Client: How does an antibody grip a helical surface where greasy side chains lie among charged ones? The target is a putative transcription regulator with an HTH domain, from Oscillatoriophycideae.

Target: MMSGLKTPSNYYLELVTSFPPRPITNEEELIANQNRINFILDKGLLNEDEKDYLRVFGMLVYEYEEKHKPMPKLEGVDLLKAVMEE

Starting Fv: VH: QVQLVQSGAEVKKPGASVKVSCKVSGYNIFALIVHWVRQAPGKGLEWMGGFIGVFDAAIYAQKFQGRVTMTEDTSTDTAYMELSSLRSEDTAVYYCATSDVFISGSVVLDPWGRGTLVTVSS VL: QSALTQPPSASGSPGQSVTISCTGTSSDVGGYSSFSWYQQHPGKAPKLMIYENSKRPSGVPDRFSGSKSGNTASLTVSGLQAEDEADYYCSSRGSSAVSAVFGTGTKVTVL

Consultant: It must cover nonpolar patches without stranding charges. All structures and binding outcomes here are computed, not measured. Numbering is sequential along each chain; binder residues carry VH or VL, and unmarked residues are the target's.

Client: Take VH Phe102Glu/VL Ala97Gly. The phenylalanine contacts Gln34, Ile37, Leu41, Leu54, Phe57 and Gly58; the alanine, Tyr62, Glu65 and Glu66.

Consultant: Predicted binding is far weaker, with no reliable pose. A carboxylate probably suits that nonpolar patch poorly.

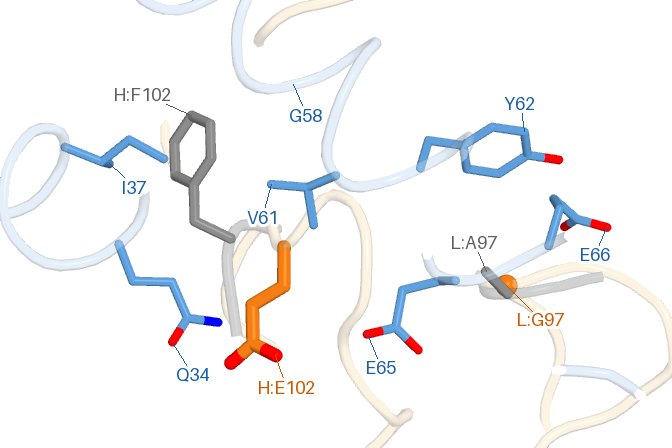
VH Phe102Glu/VL Ala97Gly overlaid on the earlier pose near Ile37 and Tyr62, with old side chains gray, new ones orange and target residues blue. The close-ups each come from a single predicted structure, whose polar contacts are dashed; the discussion ignores those that don't recur across predictions.

Client: And VH Gly105Leu/VL Ser95Gly/VL Ala97Ser? The first two positions make backbone hydrogen bonds to Glu65 and Lys69 respectively; VL Ala97 lies against Tyr62.

Consultant: It scores level. The leucine meets Tyr62 and Glu65, and the new serine hydrogen-bonds to Tyr62 and Glu66, perhaps offsetting lost bonds.

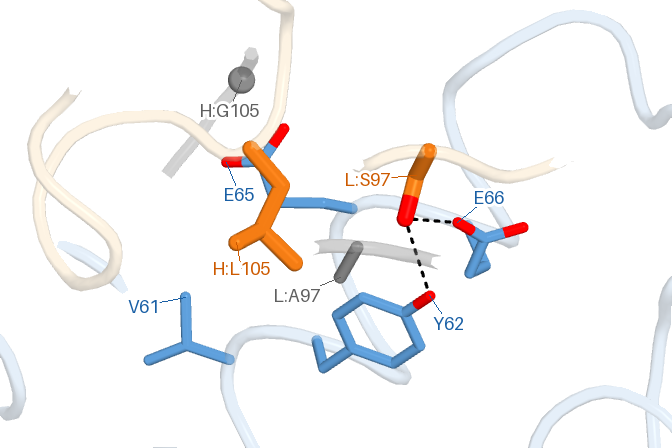
VL Ala97Ser and VH Gly105Leu beside Tyr62, Glu65 and Glu66.

Client: What about VH Gly105Phe/VL Gly30Arg/VL Arg93Lys? The glycines bond to Glu65 and graze Pro70, respectively; VL Arg93 salt-bridges Glu66.

Consultant: Predicted binding is about unchanged. The ring rests on Glu65 and the lysine pairs with it, so one salt bridge may replace another.

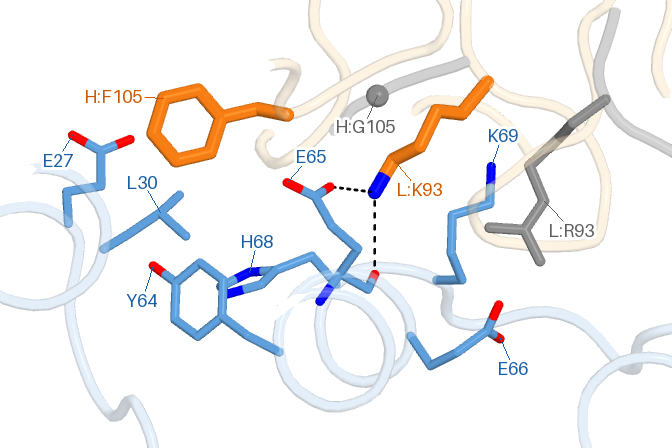
VH Gly105Phe and VL Arg93Lys near Glu65, Glu66 and Lys69.

Client: VH Ala31Phe/VH Phe102Ser? Both original residues touch Leu41.

Consultant: This is computed to be highly unfavorable, leaving no dependable pose. Serine probably leaves the nonpolar patch uncovered, though the added ring could also crowd Leu41.

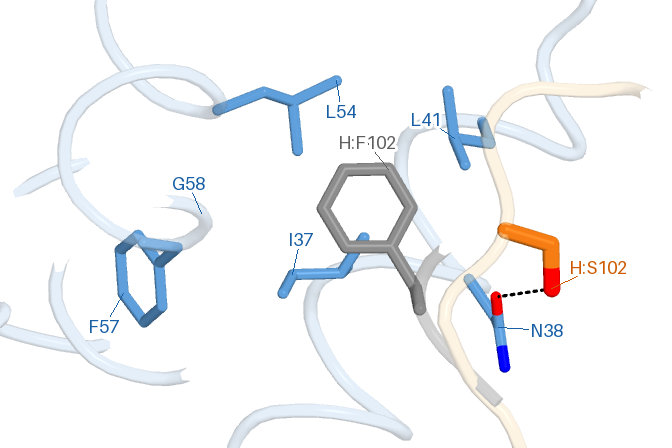
VH Phe102Ser with Ile37, Leu41 and Leu54.

Client: VH Phe102Leu/VL Ala97Ser, at the Ile37 patch and Tyr62 respectively?

Consultant: It scores below the working design, and its pose is uncertain. That serine was tolerated in another combination, so suspicion falls on the leucine.

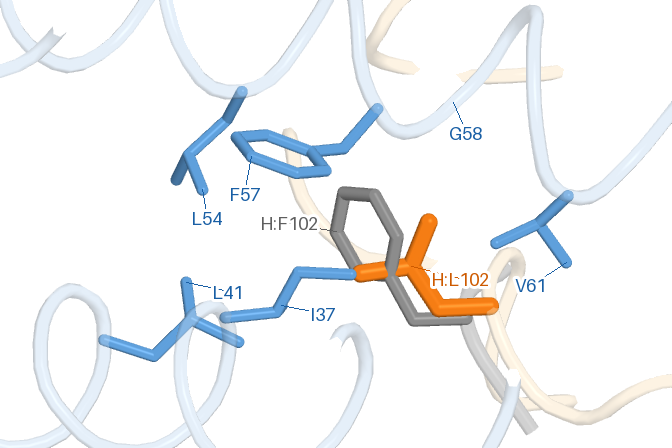
VH Phe102Leu overlaid on the earlier pose by Ile37, Leu54 and Phe57.

Client: VL Gly30Asp/VL Ser96Thr? The glycine skims Pro70; the serine, Tyr62 and Glu66.

Consultant: The prediction hardly moves. Both replacements stay peripheral, which probably explains it.

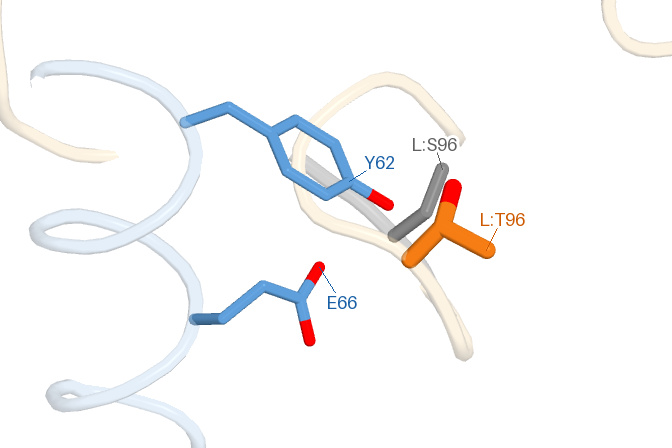
VL Ser96Thr beside Tyr62 and Glu66.

Client: VH Tyr27Leu/VH Phe30Ile/VH Phe55Ser? The tyrosine grazes Leu41, VH Phe30 lies against Leu46, Lys51, Leu54 and Arg55, and VH Phe55 covers Gly58 and Met59.

Consultant: The trio is predicted to weaken binding, and no pose is trustworthy. Losing two packed rings is a plausible cause.

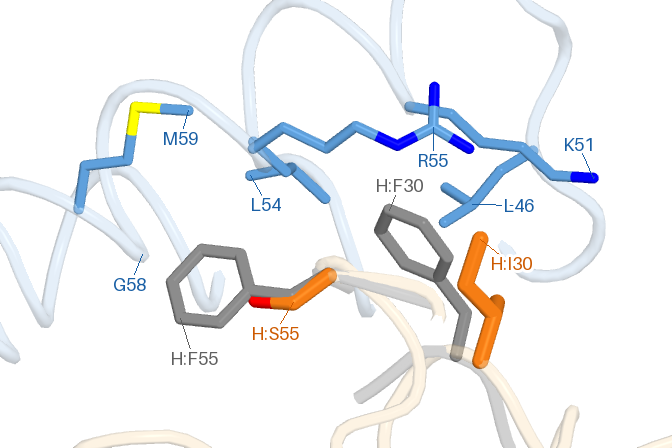
VH Phe55Ser and VH Phe30Ile overlaid on the earlier pose near Leu46, Arg55 and Met59.

Client: VH Asn28Ile/VL Tyr32Trp/VL Arg93Val? The asparagine brushes Gly44 and Leu46, the tyrosine brushes Lys69 and Pro70, and the arginine pairs with Glu66.

Consultant: It scores about the same. Isoleucine settles on Leu46 while both VL positions lose contact, so gains and losses may cancel.

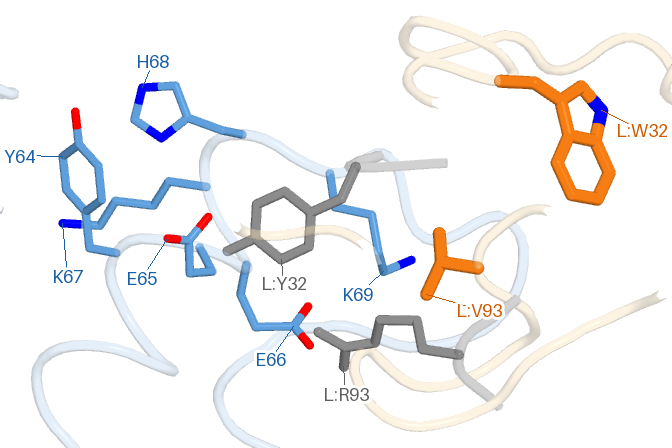
VL Arg93Val and VL Tyr32Trp near Glu66 and Lys69.

Client: VH Ile103Leu/VH Gly105Asn/VL Ser96Arg? The isoleucine just reaches Gln34, the glycine bonds to Glu65, and the serine skims Tyr62 and Glu66.

Consultant: This is predicted to strengthen binding and becomes the working design. Leucine packs against Gln34, asparagine hydrogen-bonds to Lys69, and arginine to Tyr62, while VH Ser106 picks up Glu65. A cation plausibly suits this acidic stretch, but no mutation is isolated.

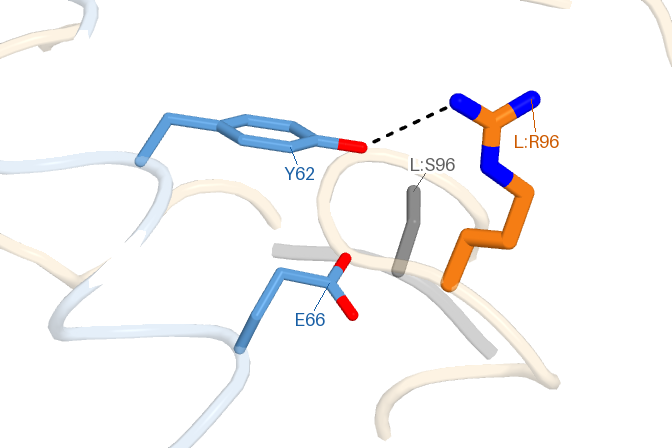
VL Ser96Arg with Tyr62 and Glu66.

Client: VH Asn28Leu/VH Val101Phe/VL Ser99Thr? The asparagine lightly touches Gly44 and Leu46, the valine Gly58 and Val61, and the serine nothing consistently.

Consultant: It scores above the working design, and all three carry forward. Leucine covers Gly44 and Leu46; phenylalanine covers Gly58 and Tyr62. Glycine's lack of a side chain probably leaves room for the ring.

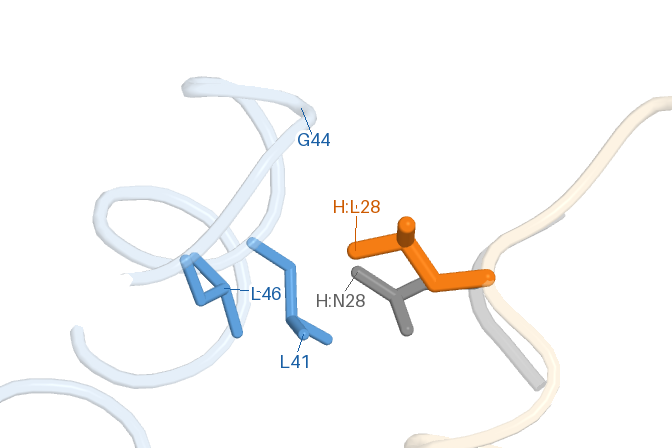
VH Asn28Leu by Leu41, Gly44 and Leu46.

Client: VH Leu28Gly/VH Ser106Gly/VL Arg93Ala? The leucine sits on Gly44 and Leu46, the serine now grazes Glu65, and the arginine bonds to Glu65's backbone and touches Lys69.

Consultant: Predicted binding holds steady, in a different pose. Those contacts vanish, suggesting they are dispensable, though the rearrangement clouds the comparison.

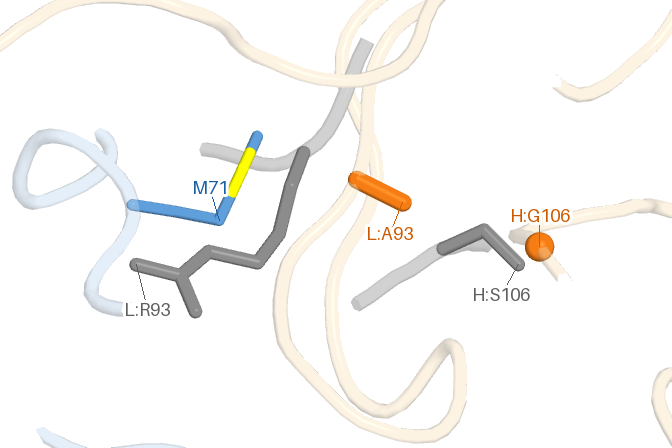
VL Arg93Ala and VH Ser106Gly near Met71, with the old binder overlaid on the new pose.

Client: VH Phe102Leu/VL Ser26Arg? The ring now contacts Gln34, Ile37, Leu41, Leu54 and Gly58; the serine has no lasting partner.

Consultant: The pair is predicted to impair binding severely. Leucine keeps only Ile37 and the arginine makes no steady contact, implicating the lost ring. Being nonpolar is apparently not enough.

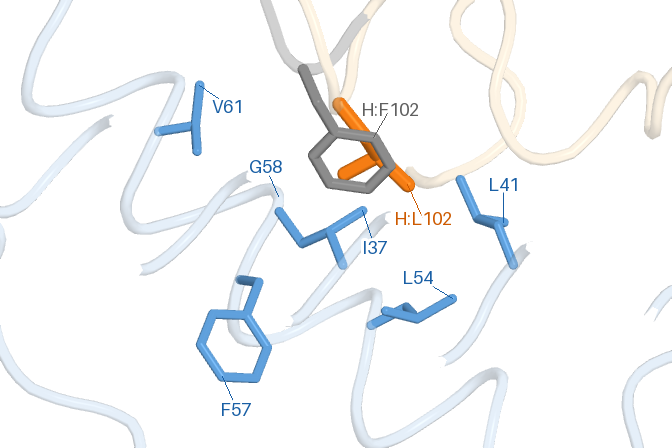
VH Phe102Leu among Ile37, Leu41, Leu54 and Gly58.

Client: VH Phe102Thr/VH Ser104Tyr/VL Ser26Gly? The ring covers that same patch, VH Ser104 brushes Leu30, Gln34 and Glu65, and VL Ser26 has no partner.

Consultant: Predicted binding is weaker. Threonine retains only Gln34 and Ile37. Tyrosine adds packing on Val61, Tyr62 and Glu65, apparently too little to compensate, and VL Arg96 loses a salt bridge to Glu66.

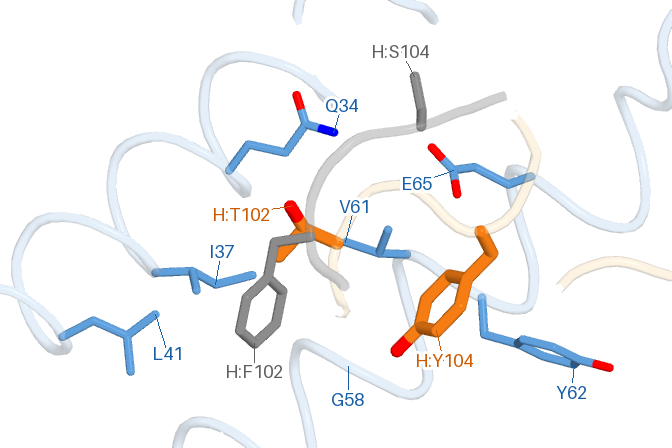
VH Phe102Thr and VH Ser104Tyr near Ile37, Tyr62 and Glu65.

Client: VH Gly53Ser/VL Ser34Leu? Neither original residue touches the target steadily.

Consultant: This is computed to be favorable, and both join the working design. Leucine nestles against Pro70, Met71 and Pro72, a nonpolar loop segment that plausibly suits it. VH Asn105 gains Met71's backbone and Lys73. The new serine makes no steady contact, but could contribute indirectly.

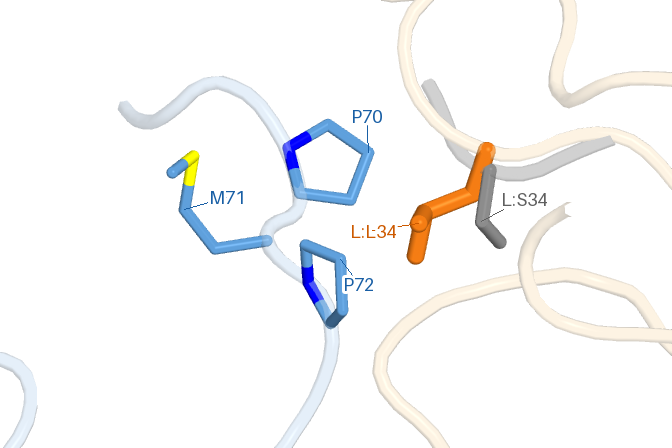
VL Ser34Leu with Pro70, Met71 and Pro72, the old binder overlaid on the new pose.

Client: VH Phe102Trp/VH Leu103Asp/VH Ser104Thr? The ring contacts Gln34, Ile37, Leu54 and Gly58; the leucine, Gln34, Ile37 and Asn38; the serine skims Gln34 and Glu65.

Consultant: It scores far below the working design. Tryptophan moves toward Asn38 and Leu41, leaving Leu54 and Gly58. Threonine bonds to Glu65, but aspartate sits near that same acid and probably repels it.

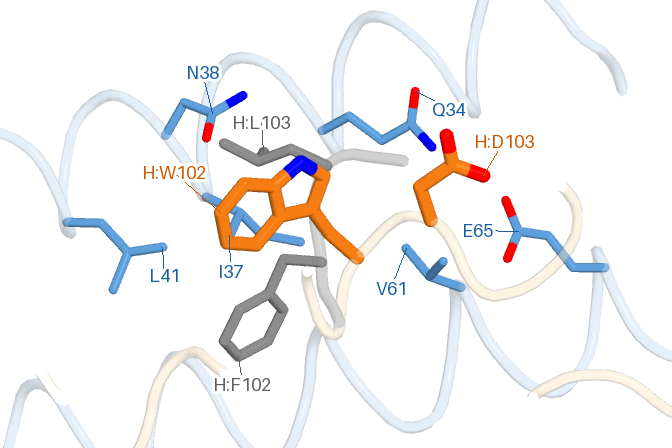
VH Phe102Trp and VH Leu103Asp near Ile37 and Glu65, the old binder overlaid on the new pose.

Client: VH Phe30Gln/VH Asn105Asp/VL Lys55Leu? The ring spans Leu46, Lys51, Leu54 and Arg55; the asparagine and lysine bond to the backbones of Met71 and Lys73 respectively.

Consultant: These are predicted to weaken binding greatly, with no credible pose. Losing a ring and two side-chain hydrogen-bond donors could explain it.

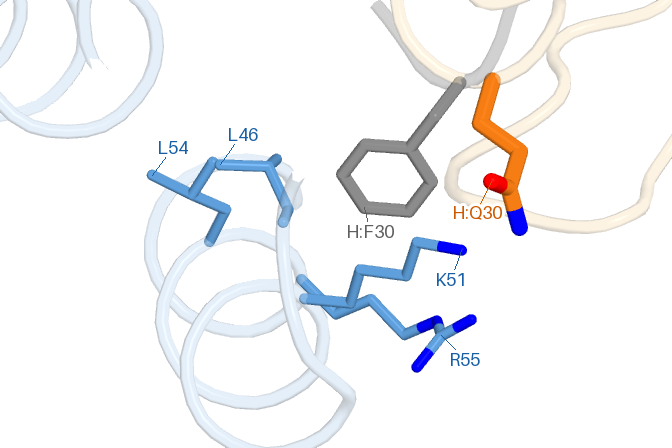
VH Phe30Gln overlaid on the earlier pose by Leu46, Lys51, Leu54 and Arg55.

Client: VH Leu28Lys/VH Ser104Phe/VH Asn105Trp? The leucine covers Gly44 and Leu46, the serine grazes Gln34 and Glu65, and the asparagine holds Pro70, Met71 and Lys73.

Consultant: Predicted binding is much weaker. Lysine keeps Leu46 and both rings lean on Glu65, but the asparagine's loop contacts disappear, as does VH Leu103's packing on Gln34 and Asn38. The bulk may displace the VH loop.

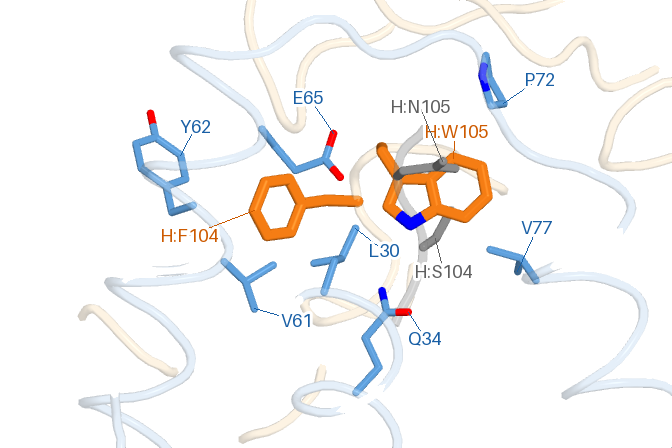
VH Asn105Trp and VH Ser104Phe near Val61, Tyr62 and Glu65.

Client: VH Ser104Tyr/VL Tyr51Gly/VL Arg96Gln? The serine skims Gln34 and Glu65, the framework tyrosine has no steady target contact, and the arginine engages Tyr62 and Glu66.

Consultant: This is computed to be strongly unfavorable. The new tyrosine reaches Leu30, Gln34 and Glu65, but glutamine loses the salt bridge and VH Asn105 releases Met71's backbone. Removing a framework ring might also unsettle the loops.

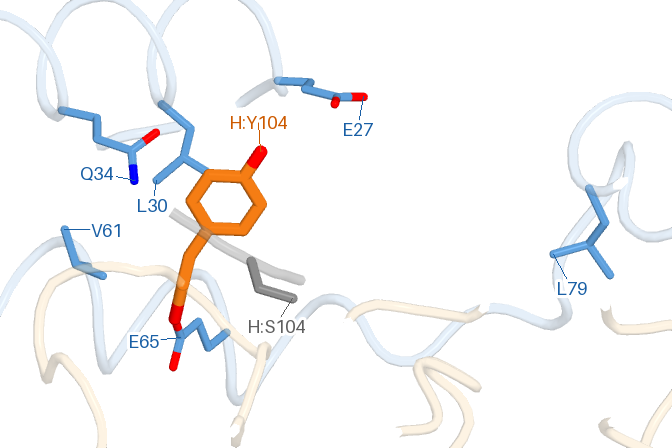
VH Ser104Tyr near Leu30, Gln34 and Glu65.

Client: Which design comes out best?

Consultant: The one carrying VH Asn28Leu/Gly53Ser/Val101Phe/Ile103Leu/Gly105Asn and VL Ser34Leu/Ser96Arg/Ser99Thr. It scores far above the start, with a confidently predicted interface.

Final Fv: VH: QVQLVQSGAEVKKPGASVKVSCKVSGYLIFALIVHWVRQAPGKGLEWMGGFISVFDAAIYAQKFQGRVTMTEDTSTDTAYMELSSLRSEDTAVYYCATSDFFLSNSVVLDPWGRGTLVTVSS VL: QSALTQPPSASGSPGQSVTISCTGTSSDVGGYSLFSWYQQHPGKAPKLMIYENSKRPSGVPDRFSGSKSGNTASLTVSGLQAEDEADYYCSSRGSRAVTAVFGTGTKVTVL

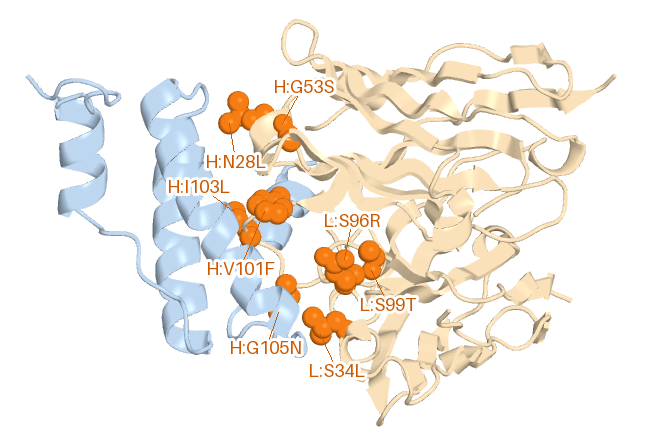
The final complex, target pale blue and binder pale orange, with side chains differing from the start as orange spheres.

Client: So what does this target want?

Consultant: The predictions favor phenylalanine at VH 102, against Ile37, Leu54 and Gly58; every trial replacing it scores lower. They also favor phenylalanines at VH 30, 55 and 101 along the helical face, and leucines at VH 103 by Ile37 and VL 34 on the Pro70 loop. At the polar edge, they favor VL Arg96 pairing with Glu66 and VH Asn105 bonding to Met71's backbone. These preferences rest on combined mutations, whereas VH 28 and VL 93 appear tolerant. They argue against stripping the packed rings, placing acids at VH 102 or 103, and probably enlarging VH Ser104.